Antibody variants against the NEAT domain of hemin/hemoglobin-binding protein 1

The target is the NEAT domain of hemin/hemoglobin-binding protein 1 from Listeria monocytogenes serovar 1/2a: LKDGTYSVDYTVIQGDSDSASMANDYFDKPATVTVNGGKSTVSLQVNHSKWITGLWVEGNAVSVTSKNASSDTRKVSFPVSTLSNPVNAKIKVDIDDDDLNYHHEYQIKLRFDEGSAKAL

The starting Fv, with heavy (H:) and light (L:) chains each numbered sequentially, is: VH: QVQLQESGPGLVKPSQTLSLTCSFSGFSLTDETTGVGWIRQPSGKGLEWLAHIYLDGYTHYNPSLKSRLTISKDTSKNQVSLKITSVTAADTAVYFCARELIFRRTLDSWGQGTLVTVSS VL: DIQMTQSTSSLSASVGDRVTITCRASQSIINDLNWYQQKPGKAVKLLIYWASKLQSGVPSRFSGSGSGTDYTLTISSLQQEDFATYFCQQYSGSPWTFGQGTKLEIK

Modelled complex:
């Protein structure tokens, strides 16, 4: 992609297959991708923000750029090494209430659809 | 394909114990991401959540009924059972079992329900 | 307990109508809300989860909206098969509670 800012569709897939991860649902689509000097930075929104207690892309914690408590969402930003191949990531999901302890980390990949890119 | 089916006695006398069984297929309680729950509906009335059970044997009961409810599982048979002690006419209802997807907190697949009448 | 109130118990409409069903929580639930469809003799069907997300296999004429305590299920163009009873359900607090239902009847 040329330098610029794009709307890009993506899917969150399992770390060990091309099948969609159950975590895919927490990621709002599309992403915003900024290309500058051949380097790509992704910005996207996650829903169920209170349940997502960790998100790492290529080993690094994502930057939180905004939060909206009334909609339980947050926006994150992170560099990616490529848009052409799935990008390794990890998500921590904690669902706590008085009656349930659900605490899991998932190995995932972000698979961007470069063909869907639309200049913004 | 996920399917659930309730079975029960049809008729129970007051003060006795009501026993229900949910038989399911297309998923298993060997997966940490799912649970099975029971919901009931008295004639012409709304739905009332009763209980859930999960892989590790963790159980969650409606507090208003907790003293009379016991939920249990037989993982090898893909069955979940519910017992309600000391029944009265107020326990007459259609009883449903349903699968919970924990990461969404949804009851995404339900049985067709079984009617239980408490009558002397 | 968090009470879920569906102020309309019965609603008459014609095929092709836009229909809106409302649900109010007794306290803020911040999108912890699902919508279900019930027809006599049939398994209950999940339509909408997390207030606005469409369940797989559910027609796009169904949508959900709302925030805080006030939530809405909308059917944009009513079809013959949509005549049913609709329930909202919260999972923000224990116990999980349902609205009393809104029965959608043919006019």
């Amino acid at each position: 992609l040329k330098d610029g800012t794009y709307s890009v569709d993506y899917t969150v897939i399992q770390g060990d297959s091309d099948s969609a991860s159950m975590a895919n649902d927490y990621f709002d689509k599309p992403a915003t991708v900024t290309v500058n000097g051949g380097k790509s930075t992704v910005s996207l929104q996650v829903n169920h923000s209170k349940w997502i207690t960790g998100l790492w892309v290529e080993g690094n914690a994502v930057s939180v750029t905004s939060k909206n408590a009334s909609s339980d969402t947050r926006k994150v930003s992170f560099p990616v090494s490529t848009l052409s191949n799935p990008v390794n990531a990890k998500i921590k999901v904690d669902i706590d209430d008085d009656d349930l302890n659900y605490h899991h980390e998932y190995q995932i990949k972000l698979r961007f659809d470069e063909g869907s890119a639309k200049a913004l | 394909q996920v399917q659930l089916q309730e079975s029960g006695p049809g008729l129970v006398k007051p003060s006795q114990t009501l026993s229900l069984t949910c038989s399911f297929s297309g998923f298993s309680l060997t997966d940490e991401t799912t649970g099975v729950g029971w919901i009931r509906q008295p004639s012409g009335k709304g739905l009332e959540w009763l209980a859930h059970i999960y892989l590790d044997g963790y159980t969650h009961y409606n507090p208003s009924l907790k003293s009379r409810l016991t939920i249990s599982k037989d993982t090898s048979k893909n069955q979940v059972s519910l017992k309600i002690t000391s029944v009265t006419a107020a326990d007459t209802a259609v009883y449903f079992c349903a699968r919970e997807l924990i990461f969404r907190r949804t009851l995404d697949s339900w049985g067709q329900g079984t009617l239980v009448t408490v009558s002397s | 307990d968090i009470q879920m109130t569906q102020s309309t118990s019965s609603l008459s409409a014609s095929v092709g109508d836009r229909v809106t069903i409302t649900c109010r929580a007794s306290q803020s639930i911040i999108n912890d809300l699902n919508w279900y469809q019930q027809k006599p003799g049939k398994a209950v069907k999940l339509l909408i989860y997390w207030a606005s997300k469409l369940q797989s296999g559910v027609p796009s004429r169904f949508s959900g909206s709302g925030s805080g305590t006030d939530y809405t299920l909308t059917i944009s163009s009513l079809q013959q098969e949509d005549f049913a009873t609709y329930f909202c359900q919260q999972y923000s607090g224990s116990p999980w509670t349902f609205g009393q239902g809104t029965k959608l009847e043919i006019k």

All structures and outcomes here are computed predictions, and none has been checked by experiment.

Trial 1 makes L:I30->R in CDR-L1, and predicted affinity is reduced. The isoleucine rests against the target's D72 (target residues carry no prefix). Arginine adds a salt bridge to D72 but also brings its charge near K50, and neighbouring contacts from L:N31 and L:W50 are lost. These costs may outweigh the new ion pair. The starting design remains the reference, the best so far.

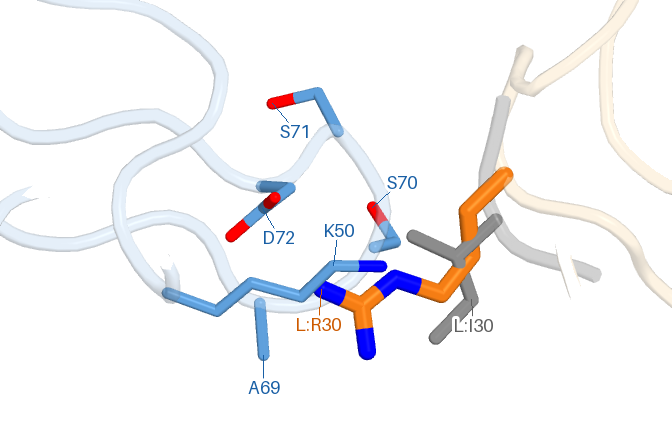
L:I30->R beside target K50, A69, S70, S71 and D72, with the old side chain gray, the new one orange and target residues blue. Each close-up shows one of several predicted models, with close polar atoms joined by dashes; the text goes by what most predictions agree on, which may be fewer bonds.

In trial 2, modelling suggests that H:E32->S in CDR-H1 loses affinity. The glutamate both hydrogen bonds to and lies against the target's H104. Serine keeps the bond but not the packing, so the longer side chain probably contributes through its reach and surface.

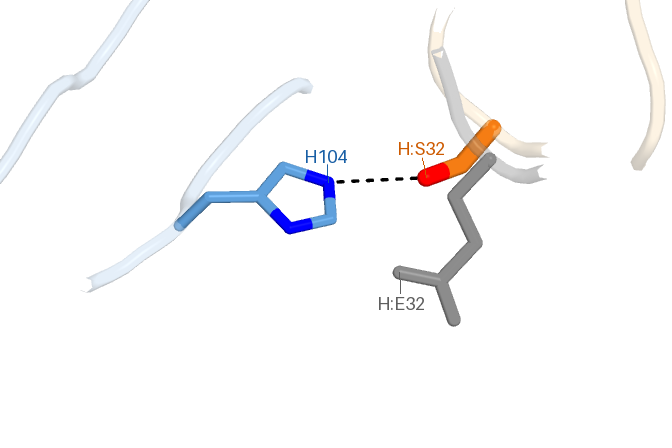
H:E32->S beside target H104.

With H:Y58->Q in CDR-H2, trial 3, binding is predicted to be slightly better. Tyrosine leans on D99 and L100, whereas glutamine lies against N101 and hydrogen bonds to its backbone. A flexible amide may suit this exposed backbone, even though H:E32 loses its bond to target H104. This variant becomes the reference.

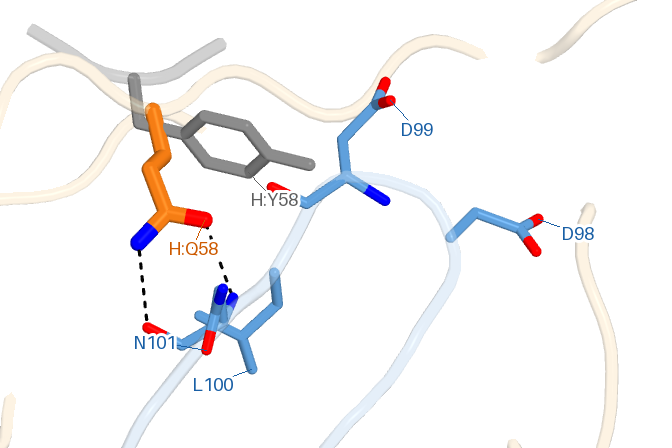
H:Y58->Q with target D98, D99, L100 and N101.

Trial 4, H:R105->Y in CDR-H3, is a large step backward in predicted binding. In the reference, the arginine lies against W51 and L100 and forms a salt bridge with D97. With tyrosine the complex cannot be placed reliably, leaving no new contacts to interpret. The site presumably needs a long aliphatic stem ending in a positive charge.

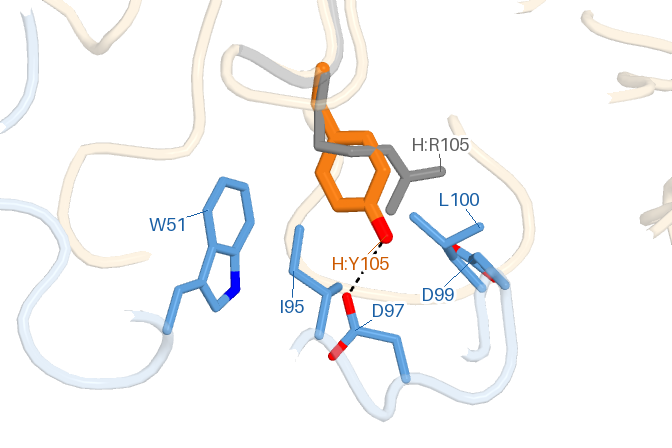
H:R105->Y with target W51, I95, D97, D99 and L100.

Predicted affinity after H:F103->I in CDR-H3, trial 5, is slightly reduced. The phenyl ring sits in a hydrophobic patch of M22, A23, Y26, V93, Y102 and Y106. Isoleucine keeps M22, Y102 and the main-chain hydrogen bond to Y26, but its beta-branched shape may fit the patch less comfortably.

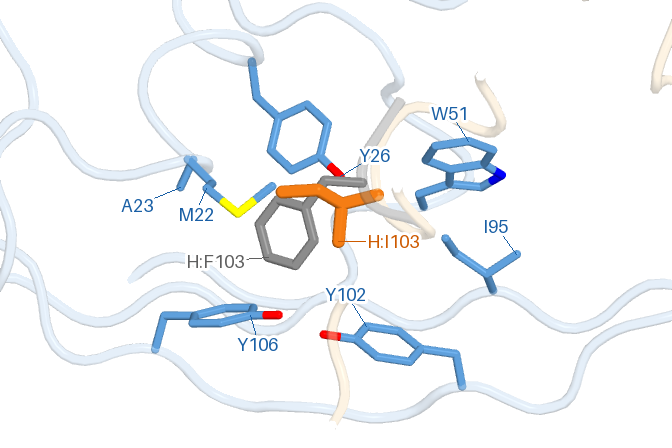
H:F103->I among target M22, A23, Y26, W51, I95, Y102 and Y106.

In trial 6, modelling suggests that the binder retains its affinity upon H:R104->H in CDR-H3. A salt bridge to the helical D25 gives way to simple packing, while H:H60 and H:L101 pick up contacts. Either the ion pair matters little or those gains offset it. The reference keeps arginine.

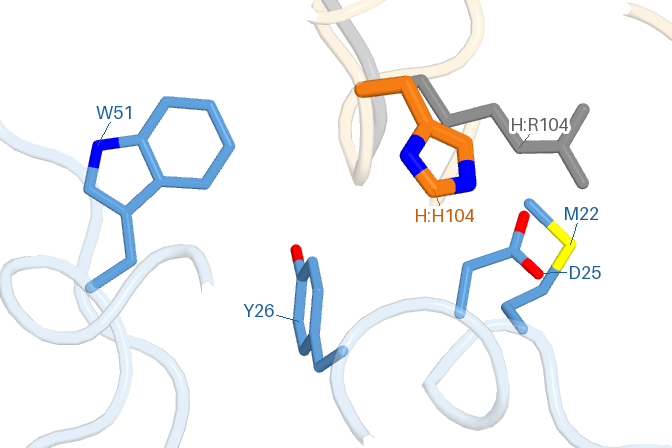
H:R104->H with target M22, D25, Y26 and W51.

With the framework mutation L:Y49->D, trial 8's neighbour in the series aside, see below.

Correction of order follows the trials as run: with L:N31->L in CDR-L1, trial 7, binding is expected to be poorer. Asparagine only grazes the loop residue S71 in the reference. Leucine settles against it, but L:I30 loses its own contact there. The contacts do not clearly explain the loss, though a hydrophobic group may be poorly suited to this polar loop.

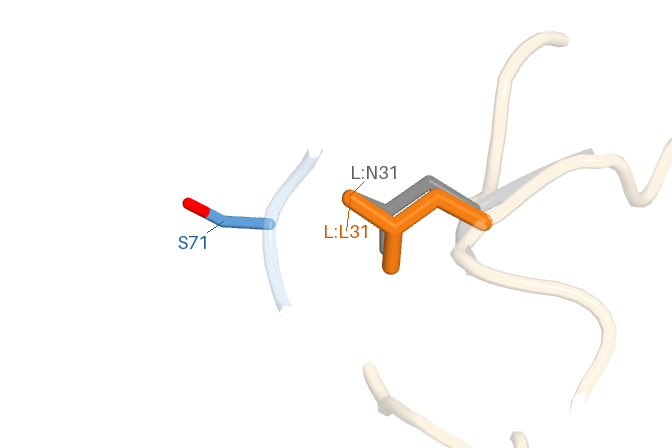
L:N31->L beside target S71.

Trial 8, the framework mutation L:Y49->D, is neither a gain nor a loss in predicted binding. Tyrosine touches and hydrogen bonds to D25, while aspartate makes no lasting contact. H:R104 rearranges, exchanging its salt bridge for hydrogen bonds to N47 and the D25 backbone, which may compensate. The mutation is not kept.

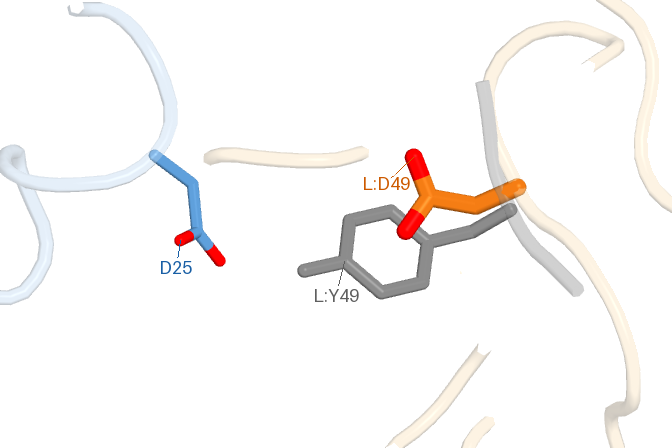
L:Y49->D beside target D25.

Computed affinity after L:W50->S in CDR-L2, trial 9, is reduced. The indole covers H48 and D72, whereas serine scarcely reaches H48. New heavy-chain contacts appear, but apparently cannot replace a broad ring against these loops.

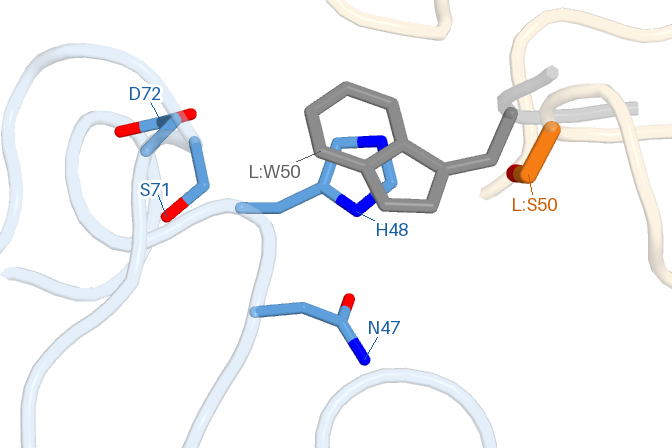
L:W50->S with target N47, H48, S71 and D72.

In trial 10, modelling suggests that L:W96->Y in CDR-L3 leaves affinity about the same. Tryptophan has no persistent target contact, and tyrosine reaches D97 and hydrogen bonds to it. However, H:R105 loses its hold on D97 and L100, so one interaction seems merely to replace another. The reference is unchanged.

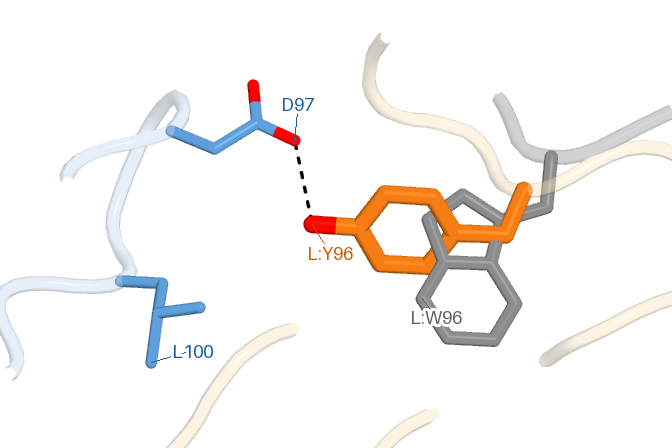
L:W96->Y with target D97 and L100.

With H:Q58->N, trial 11, binding is predicted to be slightly poorer. The shorter amide bonds to the backbone of D99 instead of N101, and H:F103 loses some packing. Since tyrosine also falls slightly behind, this position seems to prefer an amide long enough to reach N101.

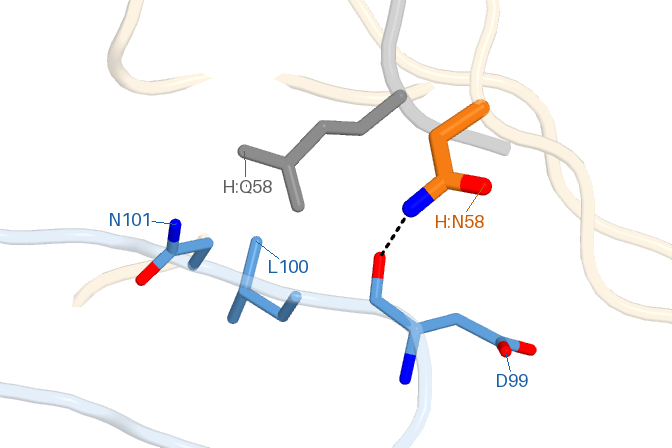
H:Q58->N with target D99, L100 and N101.

Trial 12, H:T59->Y in CDR-H2, neither helps nor harms predicted binding. Neither side chain engages the target consistently, which probably explains the tolerance. Threonine stays.

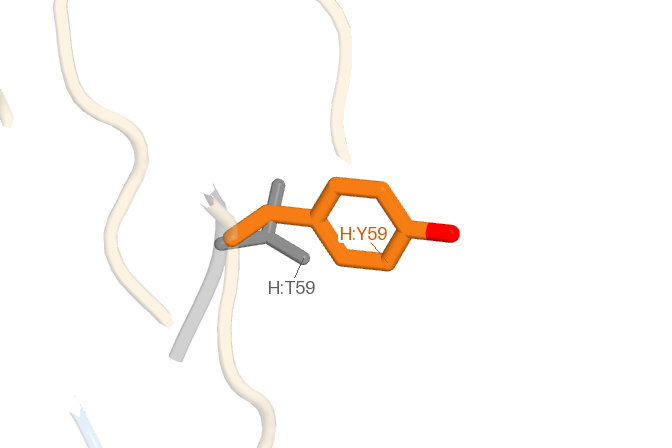
H:T59->Y, with no target residue near enough to draw.

Predicted affinity after H:F103->L, trial 13, is improved. Leucine keeps M22, Y102, Y106 and the main-chain bond to Y26, while giving up the ring's other packing. Contacts alone therefore do not explain the gain. Shape may be what counts: leucine branches farther from the backbone than isoleucine and still reaches Y106, perhaps fitting more easily than a rigid ring. This variant becomes the reference.

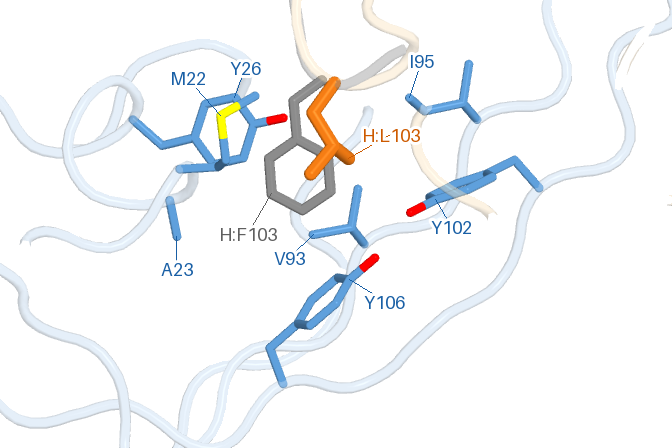
H:F103->L among target M22, A23, Y26, V93, I95, Y102 and Y106.

In trial 14, modelling suggests that affinity is retained upon H:Y54->V in CDR-H2. Both side chains rest on L100, so a modest hydrophobic surface appears sufficient here. The reference keeps tyrosine.

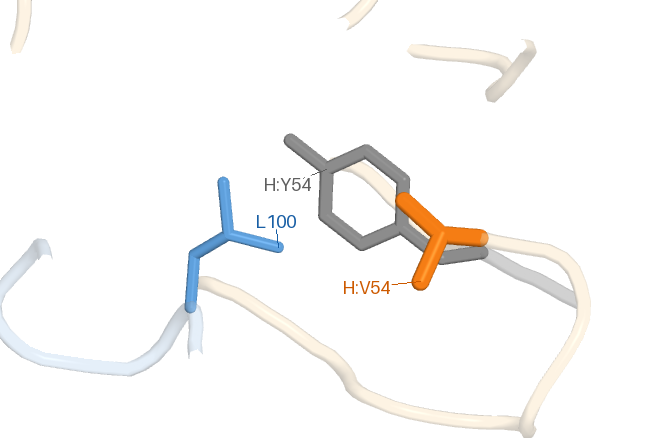
H:Y54->V beside target L100.

With H:Y54->L/H:Q58->T/H:R105->Y, trial 15, binding is expected to be far poorer. The original residues engage W51, D97, L100 and N101, and the variant yields no trustworthy binding geometry. H:R105->Y is the likely cause, since it has a similar effect alone. The other two mutations cannot be judged separately.

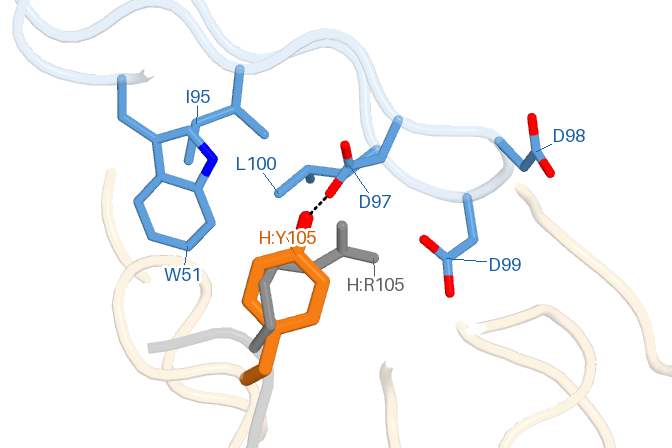
H:R105->Y with target W51, I95, D97, D98, D99 and L100.

Trial 16, H:L55->Y/H:H60->A/L:S92->E, improves on the reference in predicted binding. In CDR-H2, H:L55 has no stable contact, whereas tyrosine lies against Y102 and hydrogen bonds to target H104. H:H60 touches L100, and its replacement alanine touches D99. In CDR-L3, a serine that only brushes D97 becomes a glutamate paired with K50. The added ring and complementary charge are both plausible contributors, but no variant isolates any of the three mutations. All are kept.

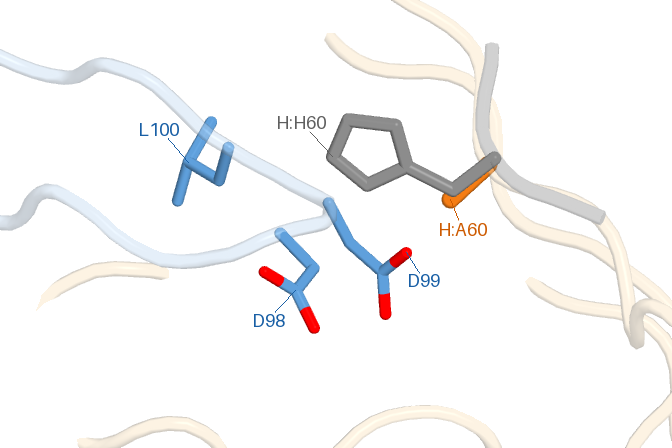
H:H60->A with target D98, D99 and L100.

The best design overall carries H:L55->Y/H:Q58/H:H60->A/H:F103->L/L:S92->E, with H:Q58 coming from H:Y58->Q, and is predicted to bind far better than the start: VH: QVQLQESGPGLVKPSQTLSLTCSFSGFSLTDETTGVGWIRQPSGKGLEWLAHIYYDGQTAYNPSLKSRLTISKDTSKNQVSLKITSVTAADTAVYFCARELILRRTLDSWGQGTLVTVSS VL: DIQMTQSTSSLSASVGDRVTITCRASQSIINDLNWYQQKPGKAVKLLIYWASKLQSGVPSRFSGSGSGTDYTLTISSLQQEDFATYFCQQYEGSPWTFGQGTKLEIK

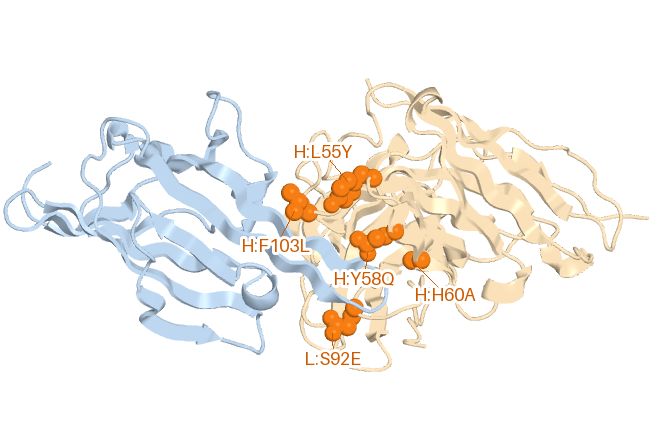
The final complex, with the target pale blue, the binder pale orange and side chains that differ from the start as orange spheres.

The predictions favor an interface built around CDR-H3. H:R105 lays its stem against W51 and L100 and pairs with D97, while leucine is the best of the residues tried at H:103 for the patch of M22, Y102 and Y106. Around this core they favor a long glutamate at H:32 against target H104, glutamine at H:58 reaching the N101 backbone, and a broad ring at L:50 over H48. H:Y55, H:A60 and L:E92 are favored as a set. The substitutions tried at H:54, H:59, H:104, L:49 and L:96 make little predicted difference.

Above all, the predictions argue against tyrosine in place of H:R105. They also disfavor shrinking H:E32 or L:W50 to serine, placing a positive charge at L:30 near K50, and putting leucine at L:31 beside the polar S71 loop.